# Editing an antibody Fv against RaiA

The target is ribosome-associated translation inhibitor RaiA from Bacteroidota: MNITVQSIKFDADQKLIDFIKRKSSKLEQYLDNIIEGVCYLRLENVEDEANKVVELKLNIPGNQLFAKAQAKTFEEATDIAVESLRRQINKHKTKNRTNVSNHKELLTEEESEF

Starting binder, numbered sequentially along its heavy (H:) and light (L:) chains: VH: QVQLVQSGAEVKKPGSSVKVSCKASGGSLDQFFLSWVRQAPGQGLEWMGWINVPFDSPNYAQKFQGRVIITADESSNTAYMELNSLKSEDTAVYYCAKGPNPYYGQVSSSPGDELDIWGQGTMVTVSS VL: DIVLTQTPLSLPVSLGDQASISCRSSQSEYYSGGSSYLHWYLQKPGQSPKLLIYKTSKRYSGVPDRFSGSGSGTDFTLKISRVEAEDLGVYFCSQAYFFTSITFGAGTKLELK

Co-folded model of the target and the binder:
Amino acid sequence: MNITVQSIKFDADQKLIDFIKRKSSKLEQYLDNIIEGVCYLRLENVEDEANKVVELKLNIPGNQLFAKAQAKTFEEATDIAVESLRRQINKHKTKNRTNVSNHKELLTEEESEF
Amino acid sequence: QVQLVQSGAEVKKPGSSVKVSCKASGGSLDQFFLSWVRQAPGQGLEWMGWINVPFDSPNYAQKFQGRVIITADESSNTAYMELNSLKSEDTAVYYCAKGPNPYYGQVSSSPGDELDIWGQGTMVTVSS
Amino acid sequence: DIVLTQTPLSLPVSLGDQASISCRSSQSEYYSGGSSYLHWYLQKPGQSPKLLIYKTSKRYSGVPDRFSGSGSGTDFTLKISRVEAEDLGVYFCSQAYFFTSITFGAGTKLELK
């Protein structure tokens, strides 16, 4: 998956960029057809040391997935954003399985797990 | 053609909550991003947040973070905006508005930021 | 946060005049190699806003060709070649930034002299 990382008004070091690309690429385990990803890194104008913001967008067929996280480090914010995207992907896949099941098994439907 | 029809006007006391509904017709709610925008009397437009309905993924303006909850019910084709801890300055018309289908192969695209269809608005008055 | 500065805030005109409304963004760049898109809305009295121009220069369906949008970087313009009575109202520019929010200008009221 091609992931573009841009830092806003500062220079991100290569180790951080590589970390973001590695963590984001794990999302391919959950969705095969991710077209590309875009990540913005910025500092929030607040007095709190937890001012590192990661915004991560995934382009997928027919939609865009988005997560934003703020933490004391960009690495922590990245982990939160990636986990948010994983949950969004899994929730969407669960809906698709339920819809197909309802179509095929109207007469004998059983309760779906989570 | 998609249409967005909102719930009726409300009068609320300070400290209470309001929940405005936005029902889509002529298209499925799960085909687009839905935004909530408010307008105080005689003032400009203020974006509150959006939801990516198929993914149950809301995003809130920082000013409203912690006070606003945006949800959607795909079975009734209806979205909701709930605003808590109301103050007199929350008196406004509240709009729901949709963006186009956000599928793009380009990095520069933003999710549904042009709002092509708007609801009729819901007046919320907060007074003692 | 991005601030969108509209000028003028009030624009008195006669019917048939040309009109020009500016929107300046406090954000110079969003993306490597690209520019942020700007959108224009018209709100007539007692009505919801309606999309006029999207992605800086594209007219929305049903919008007359007397409306045109232009601009790049931080400076954007909406022009009306010949103002008609149905064009009166408040014009808003809007822009999203960082996938986190939509922001609006304060509005420009187009009104009769």
């Amino acid at each position: 998956m091609n992931i573009t990382v841009q830092s806003i008004k500062f220079d991100a070091d290569q180790k951080l960029i590589d970390f973001i690309k590695r963590k984001s690429s794990k999302l391919e385990q959950y969705l095969d057809n991710i077209i590309e990803g875009v990540c913005y890194l910025r500092l929030e104008n607040v007095e709190d040391e937890a001012n590192k913001v990661v915004e991560l967008k995934l382009n997928i067929p027919g939609n865009q997935l988005f997560a934003k996280a703020q933490a004391k480090t960009f690495e922590e914010a990245t982990d939160i954003a990636v986990e948010s995207l994983r949950r969004q992907i899994n929730k969407h896949k669960t809906k698709n399985r339920t819809n197909v099941s309802n179509h095929k098994e109207l007469l004998t439907e059983e309760e779906s797990e989570f | 053609q998609v249409q967005l029809v909102q719930s009726g006007a409300e009068v609320k006391k300070p400290g209470s909550s309001v929940k405005v509904s936005c029902k889509a017709s002529g298209g499925s709610l799960d085909q687009f991003f839905l935004s909530w925008v408010r307008q105080a009397p005689g003032q400009g437009l203020e974006w509150m947040g959006w939801i990516n309905v198929p993914f149950d993924s809301p995003n809130y303006a920082q000013k409203f973070q912690g006070r606003v909850i945006i949800t959607a019910d795909e079975s009734s084709n209806t979205a909701y905006m709930e605003l808590n801890s109301l103050k007199s300055e929350d008196t406004a018309v509240y709009y729901c508005a949709k963006g186009p289908n956000p599928y793009y192969g380009q990095v520069s695209s933003s999710p549904g930021d042009e709002l092509d269809i708007w609801g009729q608005g819901t007046m919320v008055t907060v007074s003692s | 946060d991005i601030v969108l500065t509209q000028t003028p805030l009030s624009l008195p005109v006669s019917l048939g005049d040309q009109a020009s409304i500016s929107c300046r963004s406090s954000q110079s760049e969003y993306y490597s190699g690209g520019s942020s898109y700007l959108h224009w809305y018209l709100q007539k009295p007692g009505q919801s806003p309606k999309l006029l121009i999207y992605k800086t220069s594209k007219r929305y369906s049903g919008v007359p060709d007397r409306f045109s949008g232009s601009g790049s970087g931080t400076d954007f313009t909406l022009k009306i070649s010949r103002v008609e009575a149905e064009d009166l109202g408040v014009y808003f520019c809007s822009q999203a930034y960082f996938f986190t929010s939509i922001t609006f200008g304060a509005g420009t009221k187009l009104e009769l002299k």

All structures and binding outcomes here are computed predictions, not measurements.

## Design 1

The starting binder is the first reference. Its H:Ser109 brushes target Gln64. With lysine in place of H:Ser109, is it predicted to bind worse?

Prediction: No, about the same, so the reference stays. Lysine only grazes target Lys57, Asn59 and Gln64. New contacts elsewhere in its loop, with target Asn63 and Gln64, bring no clear benefit.

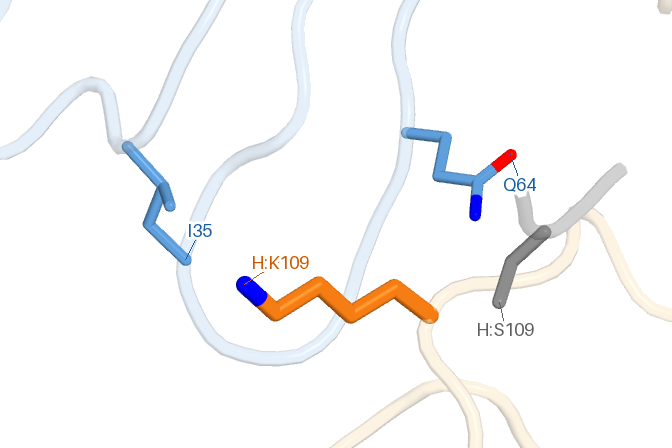
Lysine (orange) in place of H:Ser109 (gray), with target Ile35 and Gln64 (blue). The close-ups each come from a single predicted structure, whose polar contacts are dashed; the discussion ignores those that don't recur across predictions.

## Design 2

H:Val107, in CDR-H3, has no lasting target contact. Would one anticipate weaker binding with threonine in place of H:Val107?

Prediction: No, comparable binding is anticipated, and the reference stays. The pose shifts, but threonine also makes no lasting contact, so its hydroxyl probably has little to contribute.

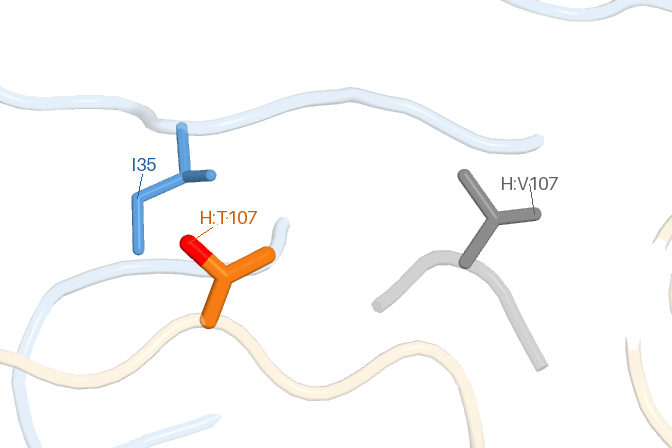
Threonine in place of H:Val107, with target Ile35.

## Design 3

H:Ser110, in CDR-H3, lightly touches target Gln64. Would glutamine in place of H:Ser110 improve predicted binding?

Prediction: No, it is a lateral change and is not kept. Despite its longer reach, glutamine only skims target Lys57 and Gln64.

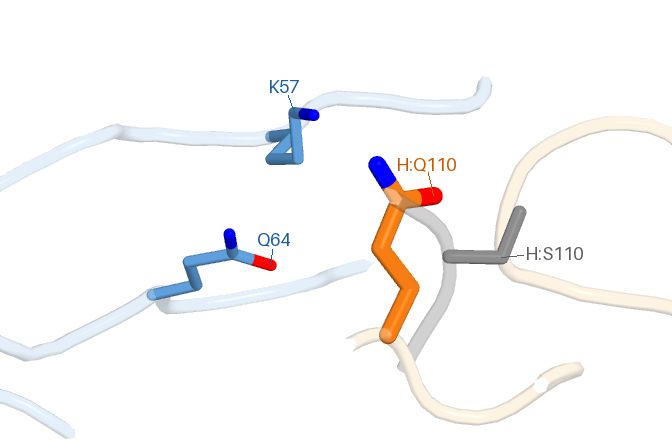
Glutamine in place of H:Ser110, with target Lys57 and Gln64.

## Design 4

This design puts leucine in place of H:Phe33, phenylalanine in place of H:Asn52, histidine in place of H:Asp56 and aspartate in place of L:Tyr30. In CDR-H2, H:Asn52 hydrogen-bonds to target Asn63 and the Gln64 backbone, while H:Asp56 forms a salt bridge with target Lys91. The two original aromatics make only glancing contacts. Is this predicted to be a worse binder than the reference?

Prediction: Yes, far worse, and the edits are dropped. No reliable pose emerges. Losing the hydrogen bonds and charge pair is a plausible cause, though no edit is isolated.

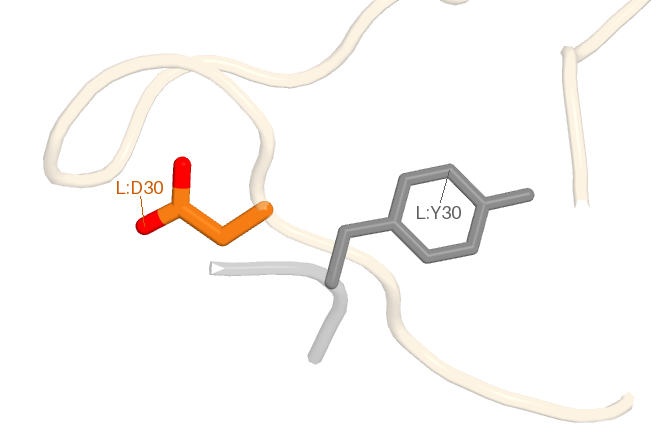
Aspartate in place of L:Tyr30, with no target residue near enough to draw.

## Design 5

H:Asn59, in CDR-H2, grazes target Lys68. Would one anticipate weaker binding with valine in place of H:Asn59?

Prediction: No, similar binding is expected, and asparagine stays. Valine rests against target Lys68, and H:Asp30 gains a salt bridge to target Lys95, but the extra contacts yield no clear advantage.

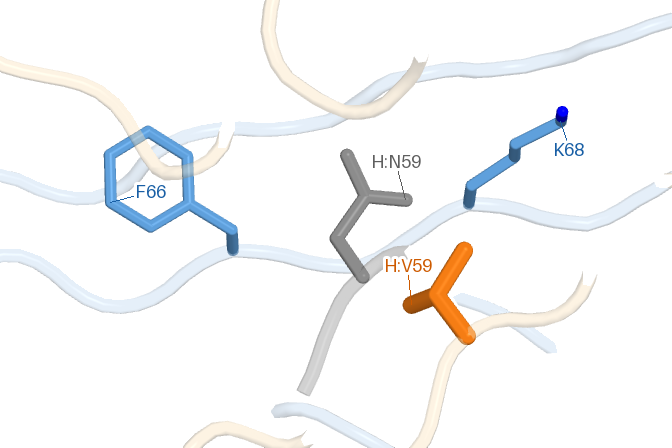
Valine in place of H:Asn59, with target Phe66 and Lys68.

## Design 6

H:Gln106, in CDR-H3, has no regular partner on the target. Would aspartate in place of H:Gln106 improve predicted binding?

Prediction: No, it is a sideways step, and the reference stands. Aspartate brushes target Gln64 without finding a salt bridge.

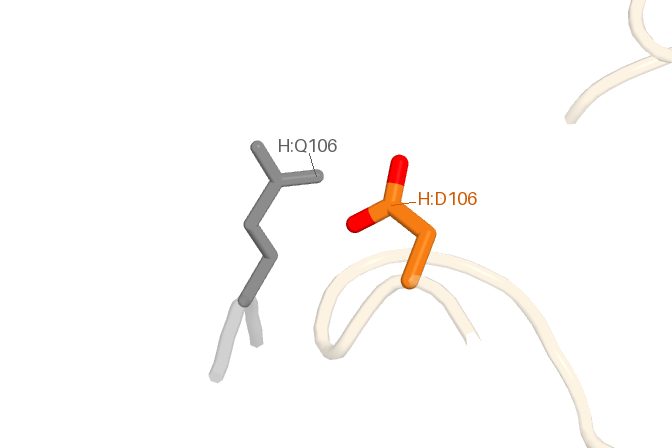
Aspartate in place of H:Gln106, with no target residue near enough to draw.

## Design 7

L:Tyr31, in CDR-L1, lies against target Tyr40. Is the binder predicted to be worse with tryptophan in place of L:Tyr31?

Prediction: No, about the same, and tyrosine stays. Tryptophan loses that contact, while L:Phe99 gains packing against target Glu55 and Leu56, perhaps compensating.

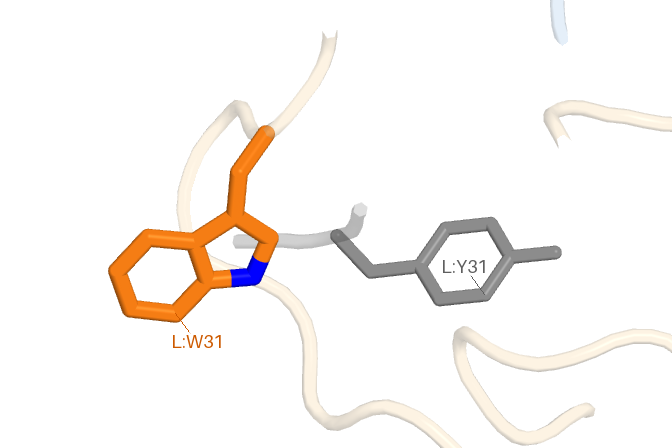
Tryptophan in place of L:Tyr31, with no target residue near enough to draw.

## Design 8

H:Gln106 remains unengaged in the reference. Would one anticipate weaker binding with histidine in place of H:Gln106?

Prediction: No, comparable binding is anticipated, and the edit is not kept. The pose moves, yet histidine finds no steady partner. With aspartate also neutral, this position seems peripheral.

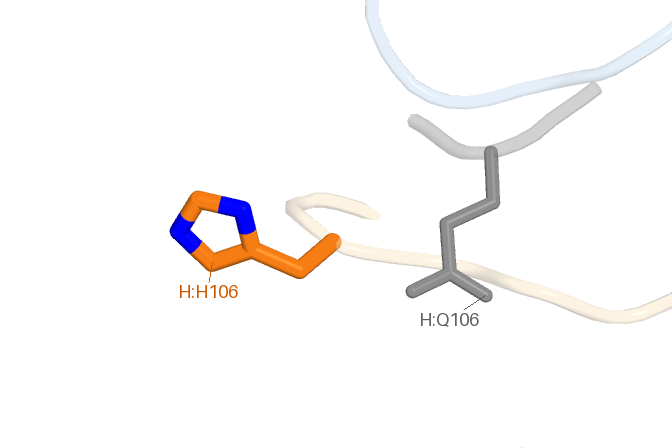
Histidine in place of H:Gln106, with no target residue near enough to draw.

## Design 9

H:Gly99, at the base of CDR-H3, makes no lasting target contact. Would arginine in place of H:Gly99 improve predicted binding?

Prediction: Yes, an improvement, and this becomes the reference. Arginine hydrogen-bonds to target Gln64, probably helping by supplying reach and donor groups that glycine lacks. As the pose shifts, H:Pro102 meets target Gly62, H:Pro111 meets target Gln64 and L:Tyr97 meets target Tyr40. The CDR-L3 phenylalanines give up target Ile8, Val38 and Arg42.

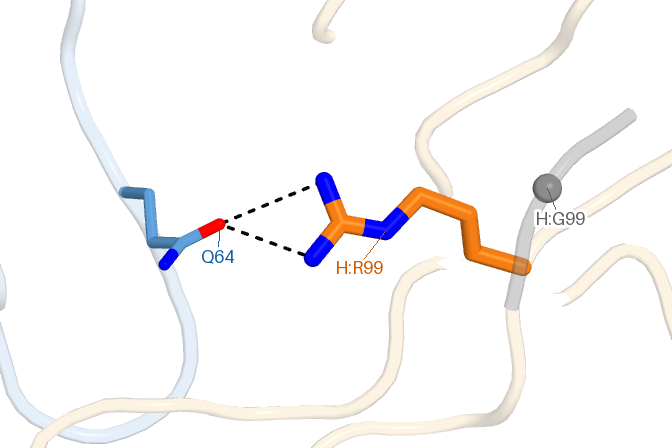
Arginine in place of H:Gly99, with target Gln64.

## Design 10

The edits are phenylalanine in place of H:Pro54, threonine in place of H:Pro58, valine in place of L:Tyr30 and histidine in place of L:Phe99. The H:Pro54 backbone hydrogen-bonds to target His92 and Lys95, while H:Pro58 has no steady partner. L:Tyr30 rests on target Ile8, and L:Phe99 on target Lys57. Is this predicted to bind worse than the reference?

Prediction: Yes, much worse, so the reference holds. Without a dependable pose, the cause is uncertain. Crowding beside the target helix or a more polar ring against target Lys57 could contribute.

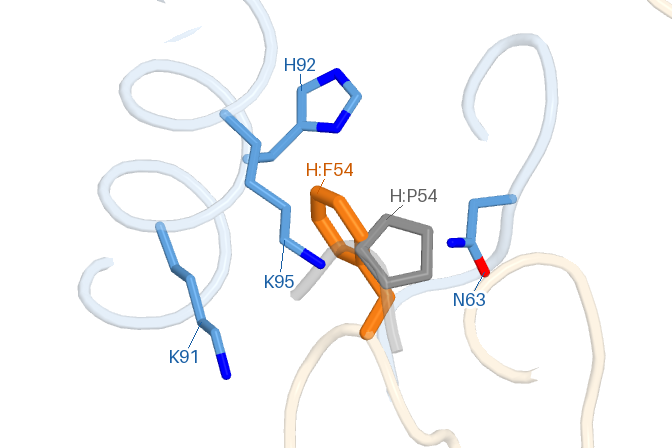
Phenylalanine in place of H:Pro54, with target Asn63, Lys91, His92 and Lys95.

## Design 11

H:Phe55, in CDR-H2, nestles against target Ile60, Asn63, Leu65 and His92. Would one anticipate weaker binding with valine in place of H:Phe55?

Prediction: No, one would anticipate better binding, and this becomes the reference. Valine contacts target Leu65, Gln88 and His92. A compact hydrophobic group may fit this junction of strand and helix more comfortably than a ring.

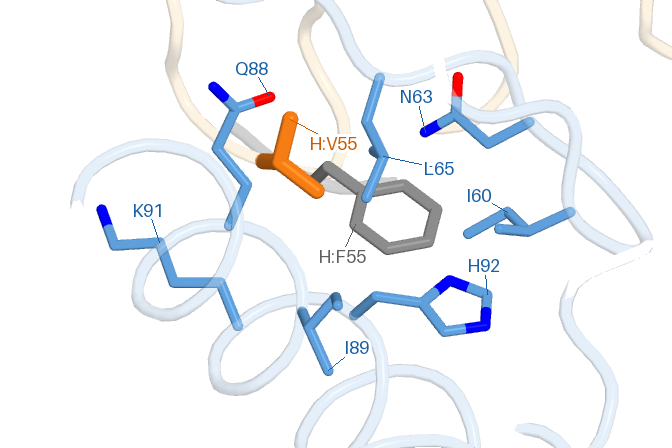
Valine in place of H:Phe55, with target Ile60, Asn63, Leu65, Gln88 and His92.

## Design 12

This design puts glycine in place of H:Ser57, isoleucine in place of H:Tyr104, methionine in place of H:Pro111 and tyrosine in place of L:Phe99. H:Ser57 hydrogen-bonds to target Gln88. H:Tyr104 lies against target Pro61, H:Pro111 against target Gln64, and L:Phe99 against target Lys57 and Phe66. Would adopting these edits improve predicted binding?

Prediction: No, it is a large setback, and none is kept. The complex cannot be placed with confidence, and this design alone cannot show which edit is responsible.

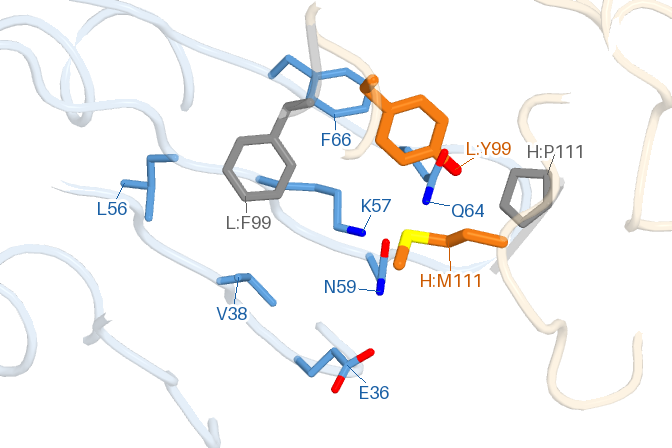
Tyrosine in place of L:Phe99 and methionine in place of H:Pro111, with target Lys57, Gln64 and Phe66.

## Design 13

H:Ser57, in CDR-H2, both presses against and hydrogen-bonds to target Gln88. Is the binder predicted to be worse with only glycine in place of H:Ser57?

Prediction: Yes, far worse, with no reliable pose, so serine stays. Glycine removes the hydroxyl and may loosen the loop. This edit could account for design 12, although that does not show the other edits there to be harmless.

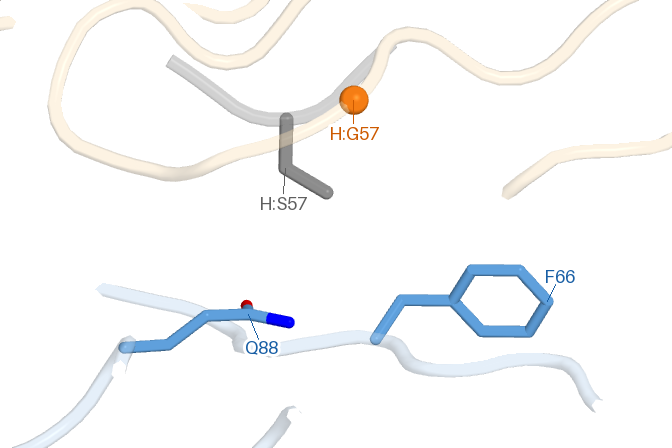
Glycine in place of H:Ser57, with target Phe66 and Gln88.

## Design 14

The edits are leucine in place of H:Tyr104, valine in place of H:Ser110, proline in place of L:Tyr30 and tryptophan in place of L:Phe99. H:Tyr104 touches target Pro61, L:Tyr30 touches target Ile8, and L:Phe99 touches target Lys57 and Phe66. H:Ser110 is unengaged. Would one anticipate weaker binding?

Prediction: No, comparable binding is anticipated, and the reference stays. In a shifted pose, tryptophan keeps target Lys57 and Phe66 and adds Gln64. Valine skims target Asn59 and Gln64. Leucine and proline make no lasting contacts, suggesting that the tyrosines they replace are not essential.

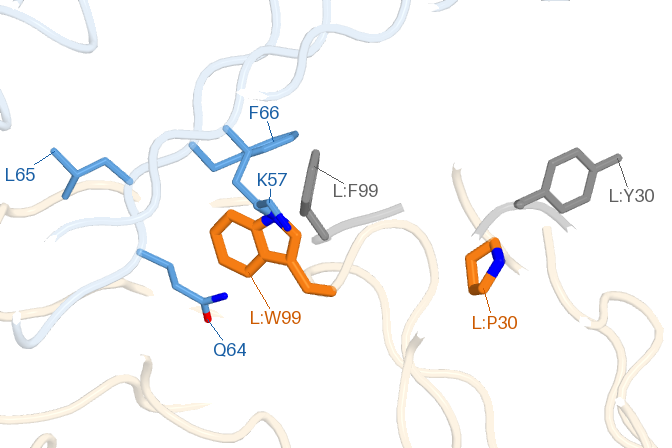
Tryptophan in place of L:Phe99 and proline in place of L:Tyr30, with target Lys57, Gln64, Leu65 and Phe66.

## Design 15

This design puts glutamate in place of H:Pro54, tyrosine in place of H:Pro102, leucine in place of L:Tyr97 and serine in place of L:Thr100. In the reference, H:Pro54 just reaches target Asn63 and Lys95, H:Pro102 grazes target Gly62 and Asn63, and L:Thr100 brushes target Glu55. L:Tyr97 has no steady partner. Would these edits improve predicted binding?

Prediction: Yes, an improvement, and all four enter the reference. Glutamate hydrogen-bonds to target Asn63 and His92 and lies against His92 and Lys95, where its negative charge probably suits the basic helix. Tyrosine covers target Gly62, Asn63 and Gln64. Serine hydrogen-bonds to target Glu55 and meets Phe66, while leucine remains unengaged. The pose shifts, and H:Asp56 loses packing against target Lys91. No single edit can be credited.

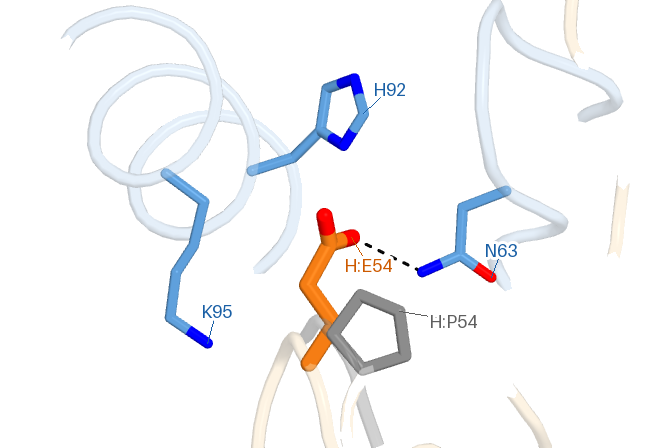
Glutamate in place of H:Pro54, with target Asn63, His92 and Lys95.

## Design 16

H:Tyr104, in CDR-H3, now only grazes target Gly62. Is the binder predicted to be worse with lysine in place of H:Tyr104?

Prediction: No, about the same, and tyrosine stays. Lysine finds no lasting partner. The pose moves, parting H:Tyr102 from target Gln64 and L:Tyr31 from target Tyr40, apparently at little cost.

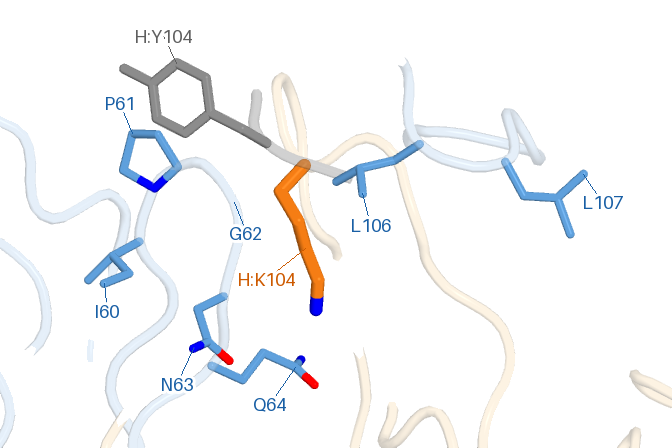
Lysine in place of H:Tyr104, with target Pro61, Gly62, Asn63 and Gln64.

## Design 17

L:Tyr54, in the framework, has no persistent target contact. Would one anticipate weaker binding with tryptophan in place of L:Tyr54?

Prediction: No, similar binding is expected, and the reference stands. The pose shifts, but the larger ring is also unengaged, which probably explains the neutral result.

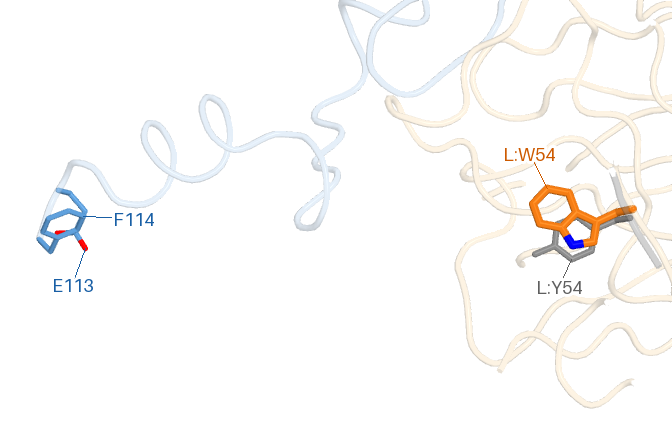
Tryptophan in place of L:Tyr54, with target Glu113 and Phe114.

## What the predictions favor

Design 15 is the best overall and is predicted to bind far better than the starting binder. It combines its four edits with arginine in place of H:Gly99 and valine in place of H:Phe55.

Its sequence: VH: QVQLVQSGAEVKKPGSSVKVSCKASGGSLDQFFLSWVRQAPGQGLEWMGWINVEVDSPNYAQKFQGRVIITADESSNTAYMELNSLKSEDTAVYYCAKRPNYYYGQVSSSPGDELDIWGQGTMVTVSS VL: DIVLTQTPLSLPVSLGDQASISCRSSQSEYYSGGSSYLHWYLQKPGQSPKLLIYKTSKRYSGVPDRFSGSGSGTDFTLKISRVEAEDLGVYFCSQALFFSSITFGAGTKLELK

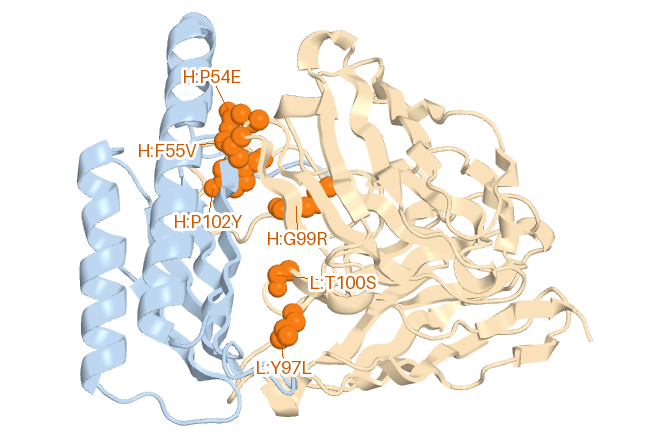
The whole final complex, with the target pale blue, the binder pale orange and side chains that differ from the start as orange spheres.

Against the target helix, the predictions favor a compact hydrophobic residue among polar and acidic ones. H:Val55 fits between target Leu65 and the helix, and H:Ser57 hydrogen-bonds to target Gln88. H:Asp56 pairs with target Lys91, H:Asp30 and H:Glu74 pair with target Lys95, and H:Glu54 hydrogen-bonds to target His92.

Around target Gly62, Asn63 and Gln64, they favor hydrogen bonds from H:Asn52 and H:Arg99, with ring packing from H:Phe33, H:Tyr102 and H:Pro111. Across the target strands, they favor aromatics: H:Trp50, L:Phe98 and L:Phe99 together cover target Val38, Tyr40, Lys57 and Phe66, while the small, polar L:Ser100 meets target Glu55.

Single edits give the clearest support to H:Arg99, H:Val55 and H:Ser57. The predictions argue against glycine in place of H:Ser57 and, less certainly, against removing the polar contacts of H:Asn52 and H:Asp56. They show little to gain from the edits tried at the loosely engaged tip of CDR-H3.